# Side-chain changes in a minibinder against an SMI1/KNR4 family protein

A helical tryptophan, with small nonpolar residues and many acidic ones nearby, marks the site studied here on an SMI1/KNR4 family protein from Gammaproteobacteria. The binder is a 64-residue minibinder that faces this site with two helices.

Target sequence: MKLLDWIKANRPGNVTECDDRFEIEHQSGEHSTVFKSAEANTVTMNSLKSLGDVYTDFDGADLFSSTFKIASISTPKCVGDVELVESLSKFQDWVNQLNPSFPESVVPFMYQAGIGVYALGEESGKIYEWDDEQGVLTDEFDSLDQVLTEWLDAVA

Starting design: MTKREEKIEEMEKKYKKFADMTLKKRIKITGKKTWDELSEKDQKHFKRKTKVFYNYLVLLYFNQ

Here is the predicted structure of the unmutated complex.
């Protein structure tokens, strides 16, 4: 999935390119930040397996005024002194610390405000939703595209 | 109808669409047939997810 292209097609707005990121002021009034791919992530990418299909052209994102936060595969991502997106390793540590029953068979990579965690099934290639209040897997999706589309289609 | 009333009507339509889609998906994934057949955790999750979506709509329509 090419995240920036998908965003432009499905939630259009004014796109500003910075050195390390794209910033989008959506027509809705929401703001998104999509961080550019890091050049030196070859070793990290080799350990990603199926997550490599998610992180095709970006390295972390804060979407739709922090409705979704996608962890960075490299380092935490900041705007100025403010950290917008944590690293994948820190996010995974946080998820496991707060959710001791979290399945080992899925790899967390995204948070949805008020709902919980999204994780990739390494064998299935599906994305699963974890409700962090109920402590269970609640939903499944074929792709990141489907996760975002299901949320946005109801507002379109 | 006022512009405020038009916003509320549009917002409620979108809320109902999301809630219906979310419930139907939940029923399909679990193999259940009705709301009452869903587990307590599934019912709580649905209420949480639809409440979050409603609050998102309020922000989009009224917090500009």
């Amino acid at each position: 999935m090419k995240l920036l292209d998908w965003i432009k097609a499905n939630r259009p707005g004014n796109v500003t390119e910075c050195d390390d990121r794209f910033e989008i002021e959506h027509q809705s009034g929401e703001h998104s930040t999509v961080f550019k791919s890091a050049e030196a992530n070859t070793v990290t990418m080799n350990s990603l397996k199926s997550l490599g299909d998610v992180y095709t052209d970006f390295d972390g994102a804060d979407l739709f005024s922090s409705t979704f936060k996608i962890a960075s595969i490299s380092t935490p991502k900041c705007v100025g002194d403010v950290e917008l997106v944590e690293s994948l390793s820190k996010f995974q540590d946080w998820v496991n610390q707060l959710n001791p029953s979290f399945p080992e068979s899925v790899v967390p990579f995204m948070y949805q405000a008020g709902i919980g965690v999204y994780a990739l099934g390494e064998e299935s290639g599906k994305i699963y939703e974890w409700d962090d209040e109920q402590g269970v897997l609640t939903d499944e999706f074929d792709s990141l595209d489907q996760v975002l589309t299901e949320w946005l289609d109801a507002v379109a | 109808m006022t512009k405020r009333e038009e916003k509320i009507e549009e917002m409620e339509k979108k809320y109902k669409k999301f809630a219906d889609m979310t419930l139907k998906k939940r029923i399909k994934i679990t193999g259940k047939k009705t709301w009452d057949e869903l587990s307590e955790k599934d019912q709580k999750h649905f209420k949480r997810k639809t409440k979050v979506f409603y609050n998102y709509l309020v922000l989009l329509y009224f917090n500009q």

All structures and outcomes described here are model predictions, not experimental results. Each candidate is made from the working design, the best so far, and compared with it. Residues belong to the binder unless marked as the target's.

## Phe18 to Val

With Phe18 changed to Val, predicted binding goes down sharply. Phe18, in the first helix, rests against target Trp151 and Ala154, whereas the candidate has no reliable bound arrangement. Valine is probably too short to fill the space of the ring. Phe18 stays.

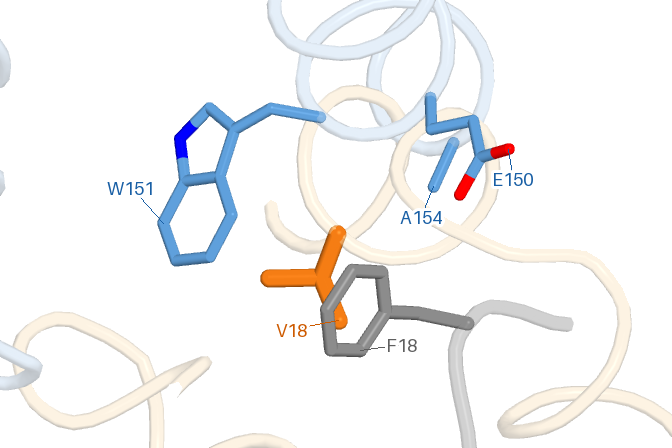
Phe18 to Val is overlaid on the earlier pose, with the old side chain in gray, the new one in orange, and target Glu150, Trp151 and Ala154 in blue. These views use one predicted model apiece and draw its polar contacts as dashes; a bond that most other predictions lack is treated as absent in the text.

## Val58 to Ile and Tyr61 to Phe

Computed against the working design, Val58 to Ile with Tyr61 to Phe is strongly negative for binding. Neither original residue, both in the second helix, touches the target consistently, yet the candidate cannot be placed with confidence. The contacts do not explain this result, and both changes are dropped.

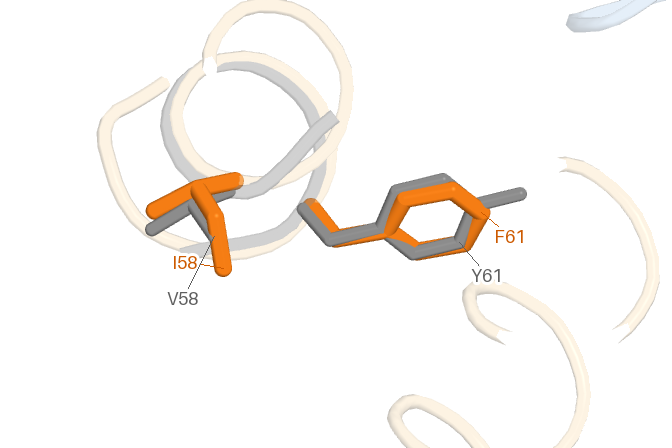
Val58 to Ile and Tyr61 to Phe are overlaid on the earlier pose, with no target residue near enough to draw.

## Met21 to Gln and Lys41 to Val

Put simply, Met21 to Gln with Lys41 to Val is predicted to make the binder stick more tightly. In the first helix, Met21 lies against target Glu150, while Gln21 hydrogen-bonds to target Asp153. In the second, Lys41 bonds to the backbone of target Gln134 and touches target Val136; Val41 holds only a backbone hydrogen bond to that glutamine.

Lys17 also gains a salt bridge to target Asp153, although Arg26 and Tyr56 lose some packing. An amide may suit this acidic edge, but neither change is tested alone. Both enter the working design.

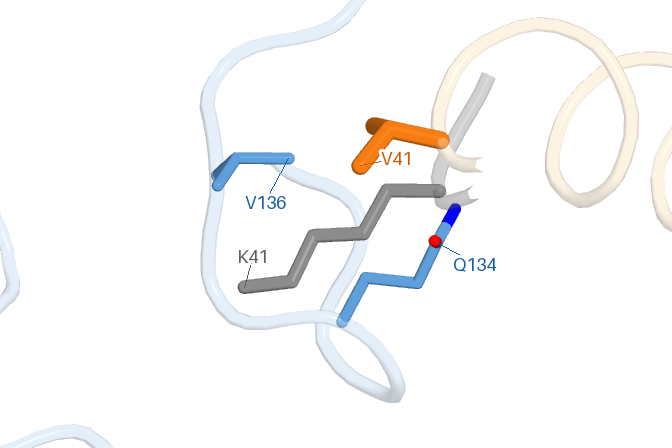
Lys41 to Val is shown beside target Gln134 and Val136.

## Thr22 to Ile

Thr22 to Ile is expected to give a tighter binder than the working design. Thr22, in the first helix, has no lasting target contact, but Ile22 reaches target Glu150. Lys49 gains a salt bridge to that glutamate, while Phe18 and Lys25 give up some contacts. The larger nonpolar side chain plausibly covers the glutamate's carbon stem and leaves its charge free to pair. Ile22 is carried forward.

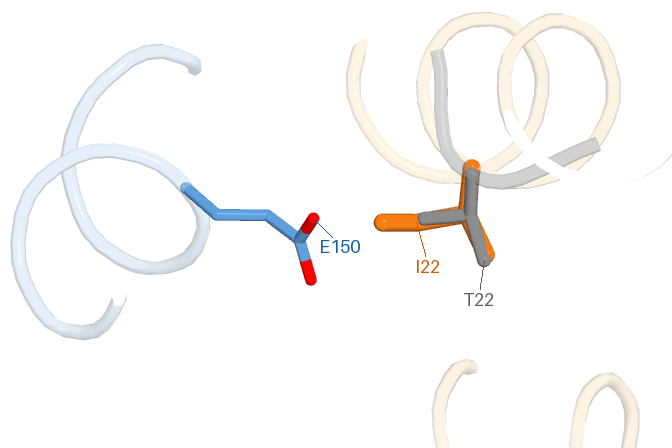
Thr22 to Ile is shown beside target Glu150.

## Gln21 to Met and Arg26 to Lys

On the modelled evidence, Gln21 to Met with Arg26 to Lys is of little consequence for binding. Position 21 trades a now marginal contact with target Asp153 for packing against target Glu150. Arg26, also in the first helix, bonds to the backbone of target Thr138 and pairs with target Asp139, whereas Lys26 only grazes the threonine. The effects may cancel, or both may be small. The working design is unchanged.

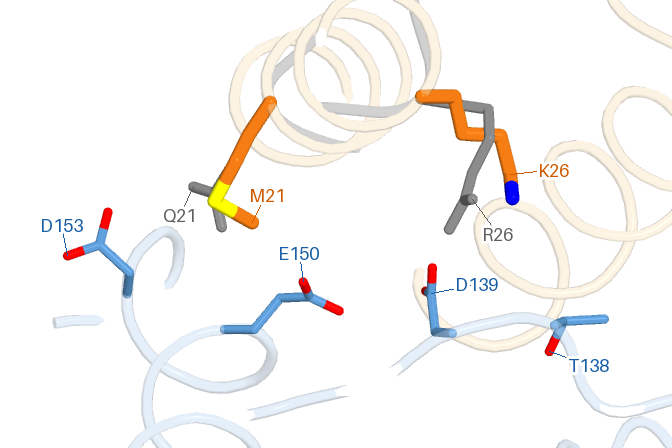
Arg26 to Lys and Gln21 to Met appear with target Thr138, Asp139, Glu150 and Asp153.

## Arg48 to Gly and Leu60 to Ile

With Arg48 to Gly and Leu60 to Ile, predicted binding goes down. From the second helix, Arg48 forms salt bridges with target Asp131 and Asp132 and hydrogen bonds with the target backbone at Gly114 and Ile115. Glycine retains only a faint contact with target Ile115. Further along that helix, Ile60 keeps the leucine's contact with target Glu30 but misses target Val155. Lost charge pairing is a likely contributor, though reduced packing and glycine's flexibility may also matter. Neither change is kept.

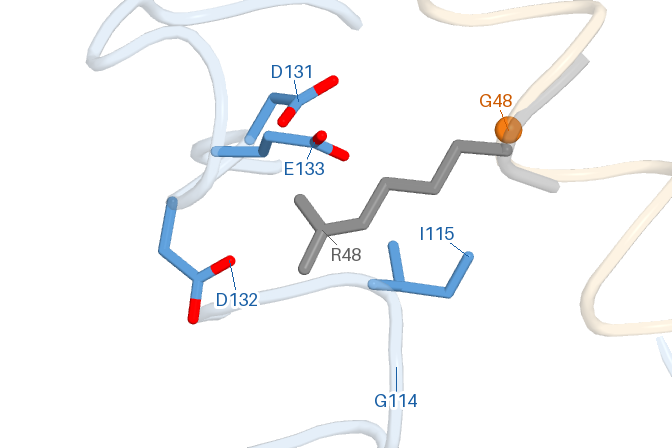
Arg48 to Gly appears with target Gly114, Ile115, Asp131, Asp132 and Glu133.

## Trp35 to Phe and Val52 to Ala

Computed against the working design, Trp35 to Phe with Val52 to Ala is positive for binding. Position 35 lies in the connecting loop, with no stable target contact before or after. In the second helix, Ala52 still meets target Gly114 and Ile115 but loses the valine's contact with target Trp151.

Nearby, His45 gains packing against target Glu129, Arg48 gains packing against target Glu133, and Lys49 pairs with target Asp139. A smaller residue may let the helix settle closer, although an indirect effect of the loop cannot be excluded. Both changes join the working design.

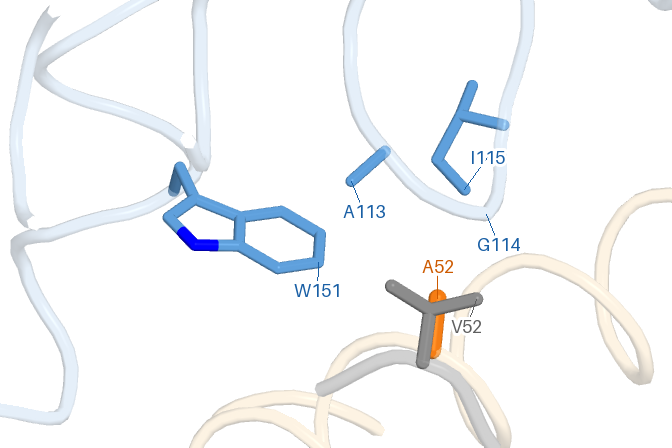
Val52 to Ala is shown with target Ala113, Gly114, Ile115 and Trp151.

## Phe18 to Leu and Gln64 to Tyr

In short, Phe18 to Leu with Gln64 to Tyr is predicted to make the binder hold far less tightly. Leu18 touches target Ala154 in place of target Trp151. At the binder's C-terminus, Tyr64 lies against target Gly29 and Glu30, giving up the glutamine's hydrogen bond to the backbone of target Ser28. A cost for losing the ring at position 18 would agree with the valine result, but either change could contribute. Both are discarded.

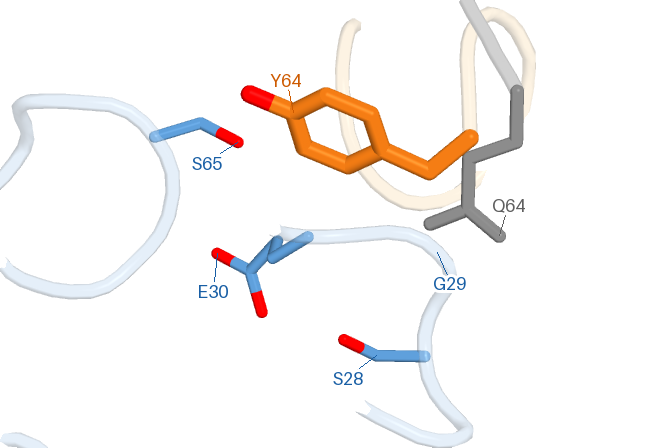
Gln64 to Tyr is shown with target Ser28, Gly29, Glu30 and Ser65.

## Phe53 to Met and Leu57 to Arg

Phe53 to Met with Leu57 to Arg is expected to give a much looser binder. Phe53, in the second helix, covers target Trp151, Ala154 and Val155, and methionine misses the alanine. One turn on, Leu57 only brushes target Val155, while Arg57 packs there and bonds to the target backbone at Val155 and Ala156. Phe18 also slips off target Trp151. The new hydrogen bonds apparently do not repay the disturbed aromatic packing, and the working design stands.

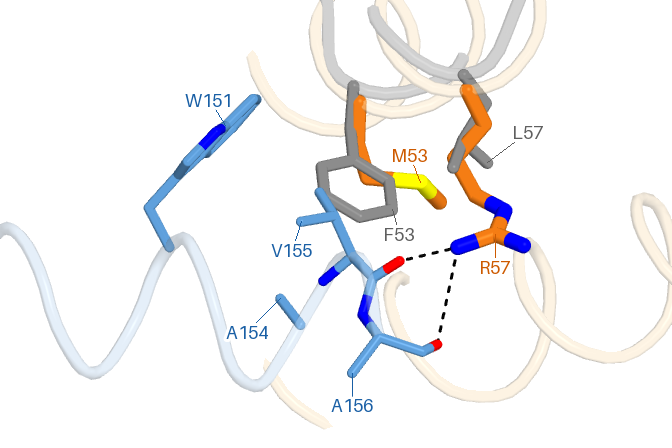
Phe53 to Met and Leu57 to Arg appear with target Trp151, Ala154, Val155 and Ala156.

## Arg48 to Glu and Phe53 to Val

As modelled, Arg48 to Glu with Phe53 to Val is a large loss for binding. No dependable bound structure emerges. Glutamate would face the negative charges of target Asp131, Asp132 and Glu133, the arginine's partners, and valine would cover less of the patch around target Trp151. The two effects cannot be separated, and neither change is adopted.

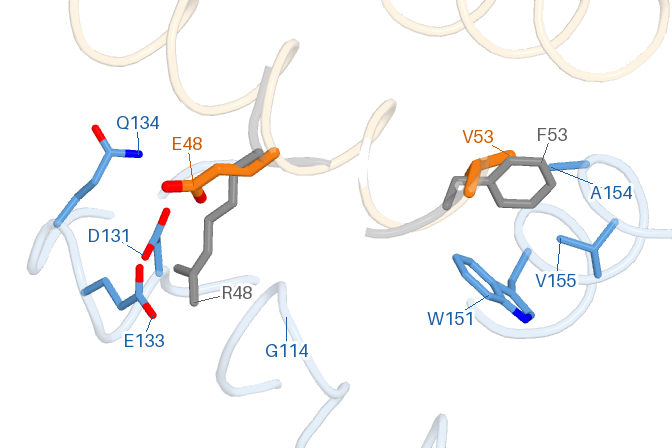
Arg48 to Glu and Phe53 to Val appear with target Gly114, Asp131, Glu133, Gln134, Trp151, Ala154 and Val155.

## Lys25 to Tyr and Leu60 to Phe

With Lys25 to Tyr and Leu60 to Phe, predicted binding falls steeply. Lys25, in the first helix, forms salt bridges with target Asp139 and Glu150, whereas tyrosine scarcely reaches the aspartate. Phe60 leaves the leucine's place against target Glu30 and Val155 for target Ser28. Gln21 and Ile22 lose contacts too. Missing charge and excess bulk are both plausible causes. The candidate is set aside.

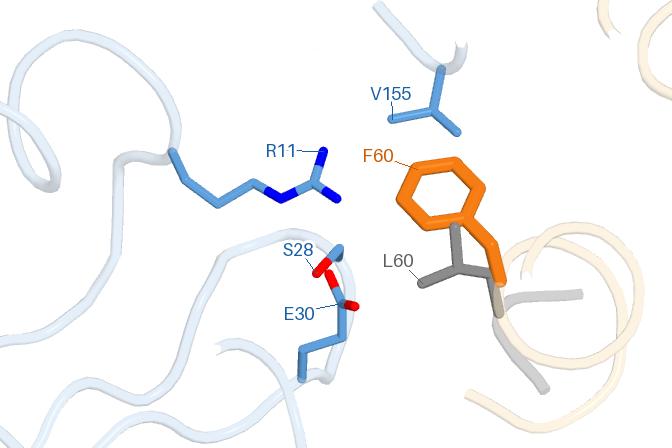
Leu60 to Phe is shown with target Arg11, Ser28, Glu30 and Val155.

## Gln21 to Lys and Arg48 to Lys

Computed against the working design, Gln21 to Lys with Arg48 to Lys is roughly flat for binding. Lys21 replaces the hydrogen bond to target Asp153 with a salt bridge and bonds to the backbone of target Glu150. Lys48 loses the backbone bond to target Gly114 but preserves the salt bridges to target Asp131, Asp132 and Glu133. This suggests that positive charge matters more at position 48 than arginine's exact shape. The working design keeps Gln21 and Arg48.

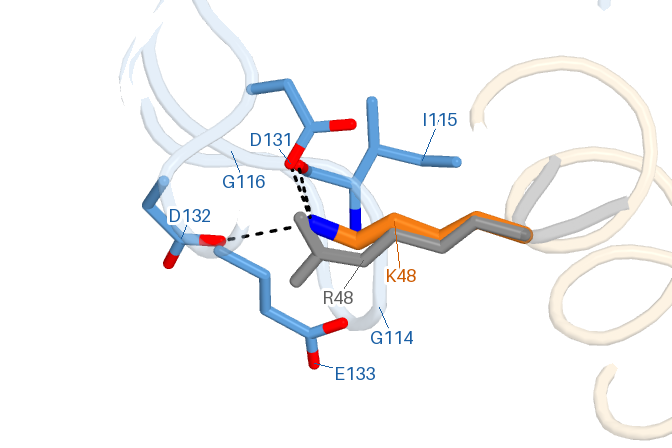
Arg48 to Lys is shown with target Gly114, Ile115, Gly116, Asp131, Asp132 and Glu133.

## Arg48 to Phe and Phe53 to Val

Put simply, Arg48 to Phe with Phe53 to Val is predicted to make the binder stick much less tightly. Its position on the target becomes uncertain. Phenylalanine cannot replace the arginine's salt bridges, and valine again removes a ring beside target Trp151. Since both Val53 candidates also lose Arg48, the share of each change remains unknown. Neither is retained.

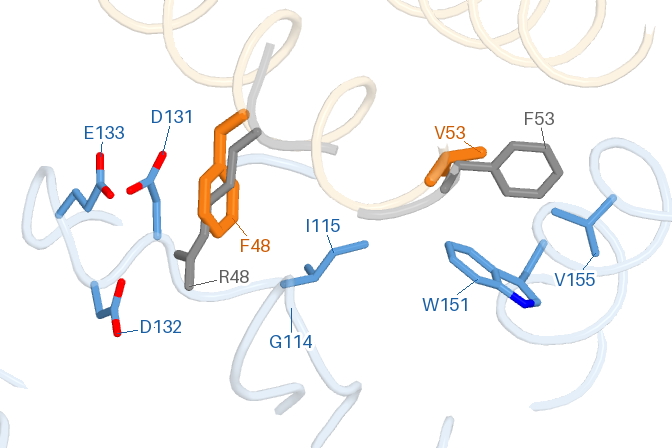
Arg48 to Phe and Phe53 to Val appear with target Gly114, Ile115, Asp131, Asp132, Glu133, Trp151 and Val155.

## Arg48 to Lys and Lys49 to Ile

Arg48 to Lys with Lys49 to Ile is expected to yield a far looser binder. Lys48 still pairs with target Asp131 and Asp132. Its neighbor Ile49 keeps the packing against target Ile115 but forfeits salt bridges to target Glu129, Asp139 and Glu150. Because Lys48 is tolerated alongside Lys21, the lost charge at position 49 is the likelier cause, though it is not tested alone. Both changes are dropped.

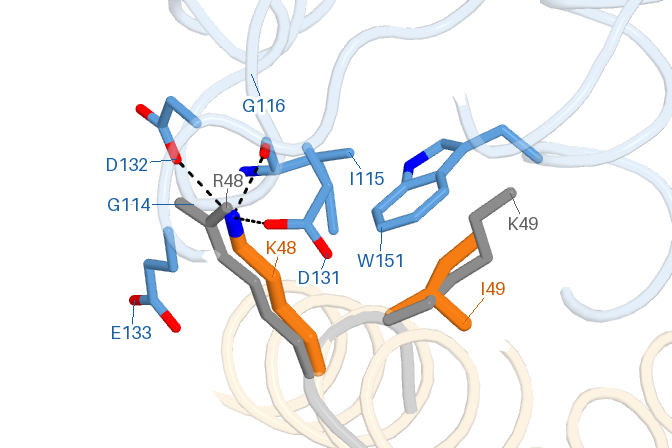
Arg48 to Lys and Lys49 to Ile appear with target Gly114, Ile115, Gly116, Asp131, Asp132, Glu133 and Trp151.

## Lys25 to Val and Arg48 to Glu

On the modelled evidence, Lys25 to Val with Arg48 to Glu is a heavy loss for binding. The candidate has no trustworthy placement. Valine cannot pair with target Asp139 and Glu150, and glutamate reverses the charge facing target Asp131, Asp132 and Glu133, so attraction probably weakens along both helices. The working design remains as it is.

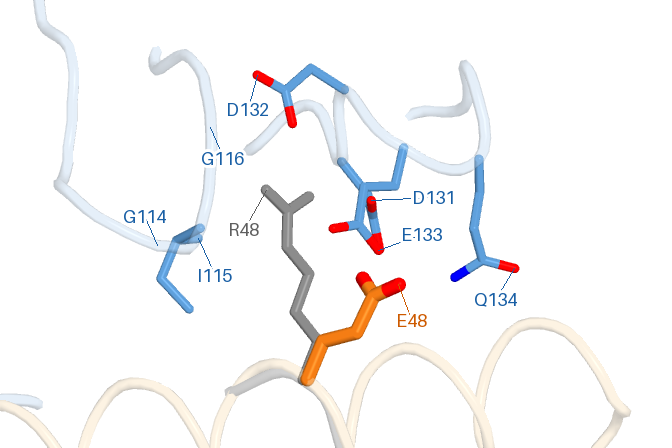
Arg48 to Glu is overlaid on the earlier pose, with target Gly114, Ile115, Gly116, Asp131, Asp132, Glu133 and Gln134.

## Phe18 to Trp and Lys44 to Leu

With Phe18 to Trp and Lys44 to Leu, predicted binding drops sharply. Trp18 keeps the contact with target Trp151, adds one with target Ala154 and bonds to the backbone of target Glu150. In the second helix, Leu44 touches target Gln134 as the lysine does. Lys17 and His45 lose some packing, but the contacts do not readily explain so large a fall. Crowding by the bigger ring or reduced positive charge may contribute. Neither change is kept.

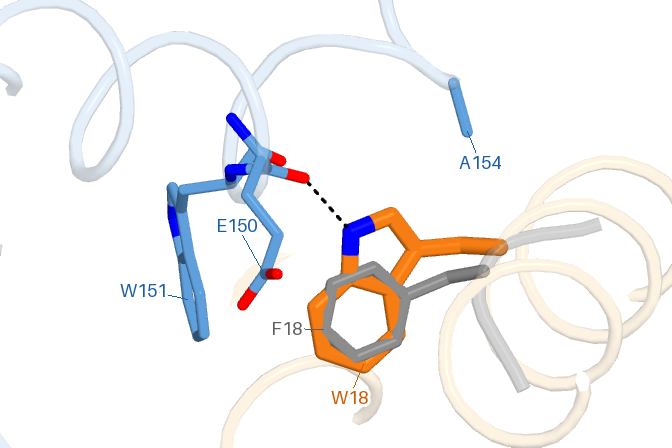
Phe18 to Trp is shown with target Glu150, Trp151 and Ala154.

## The final design

The best design overall carries Met21 to Gln, Thr22 to Ile, Trp35 to Phe, Lys41 to Val and Val52 to Ala. It is predicted to bind far better than the starting design, and its interface is modelled with confidence.

Final sequence: MTKREEKIEEMEKKYKKFADQILKKRIKITGKKTFDELSEVDQKHFKRKTKAFYNYLVLLYFNQ

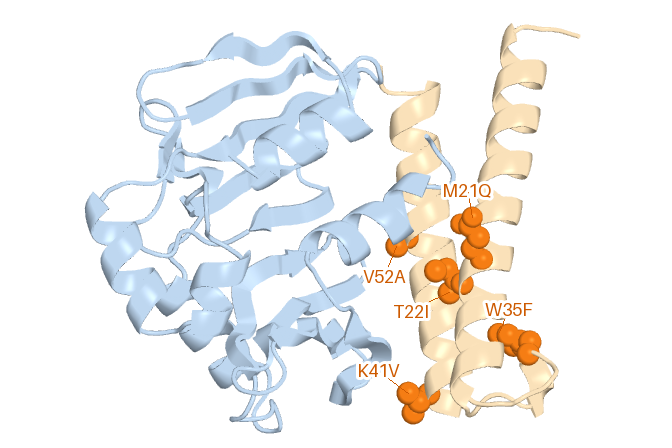
The whole final complex shows the target in pale blue and the binder in pale orange, with side chains that differ from the start as orange spheres.

## What this target wants from a binder

The predictions favor aromatic packing around target Trp151, supplied by Phe18, Phe53 and Tyr56, the last also hydrogen-bonding to target Arg11 and Glu30. They also favor positive side chains facing the target's acids: Lys25 and Lys49 at target Asp139 and Glu150, and arginine, or possibly lysine, at position 48 against target Asp131, Asp132 and Glu133. His45 adds hydrogen bonds but, like Tyr56, is never varied.

Around this core, nonpolar Ile22 is the one gain traced to a single change. A small Ala52 and a polar Gln21 are favored only as parts of paired changes, and position 21 appears tolerant.

The predictions argue against removing or reversing the positive charges and against replacing Phe18, Phe53 or Leu60, though among these only Phe18 is changed alone. Even conservative changes outside the contact surface, as at positions 58 and 61 together, can carry a large predicted cost.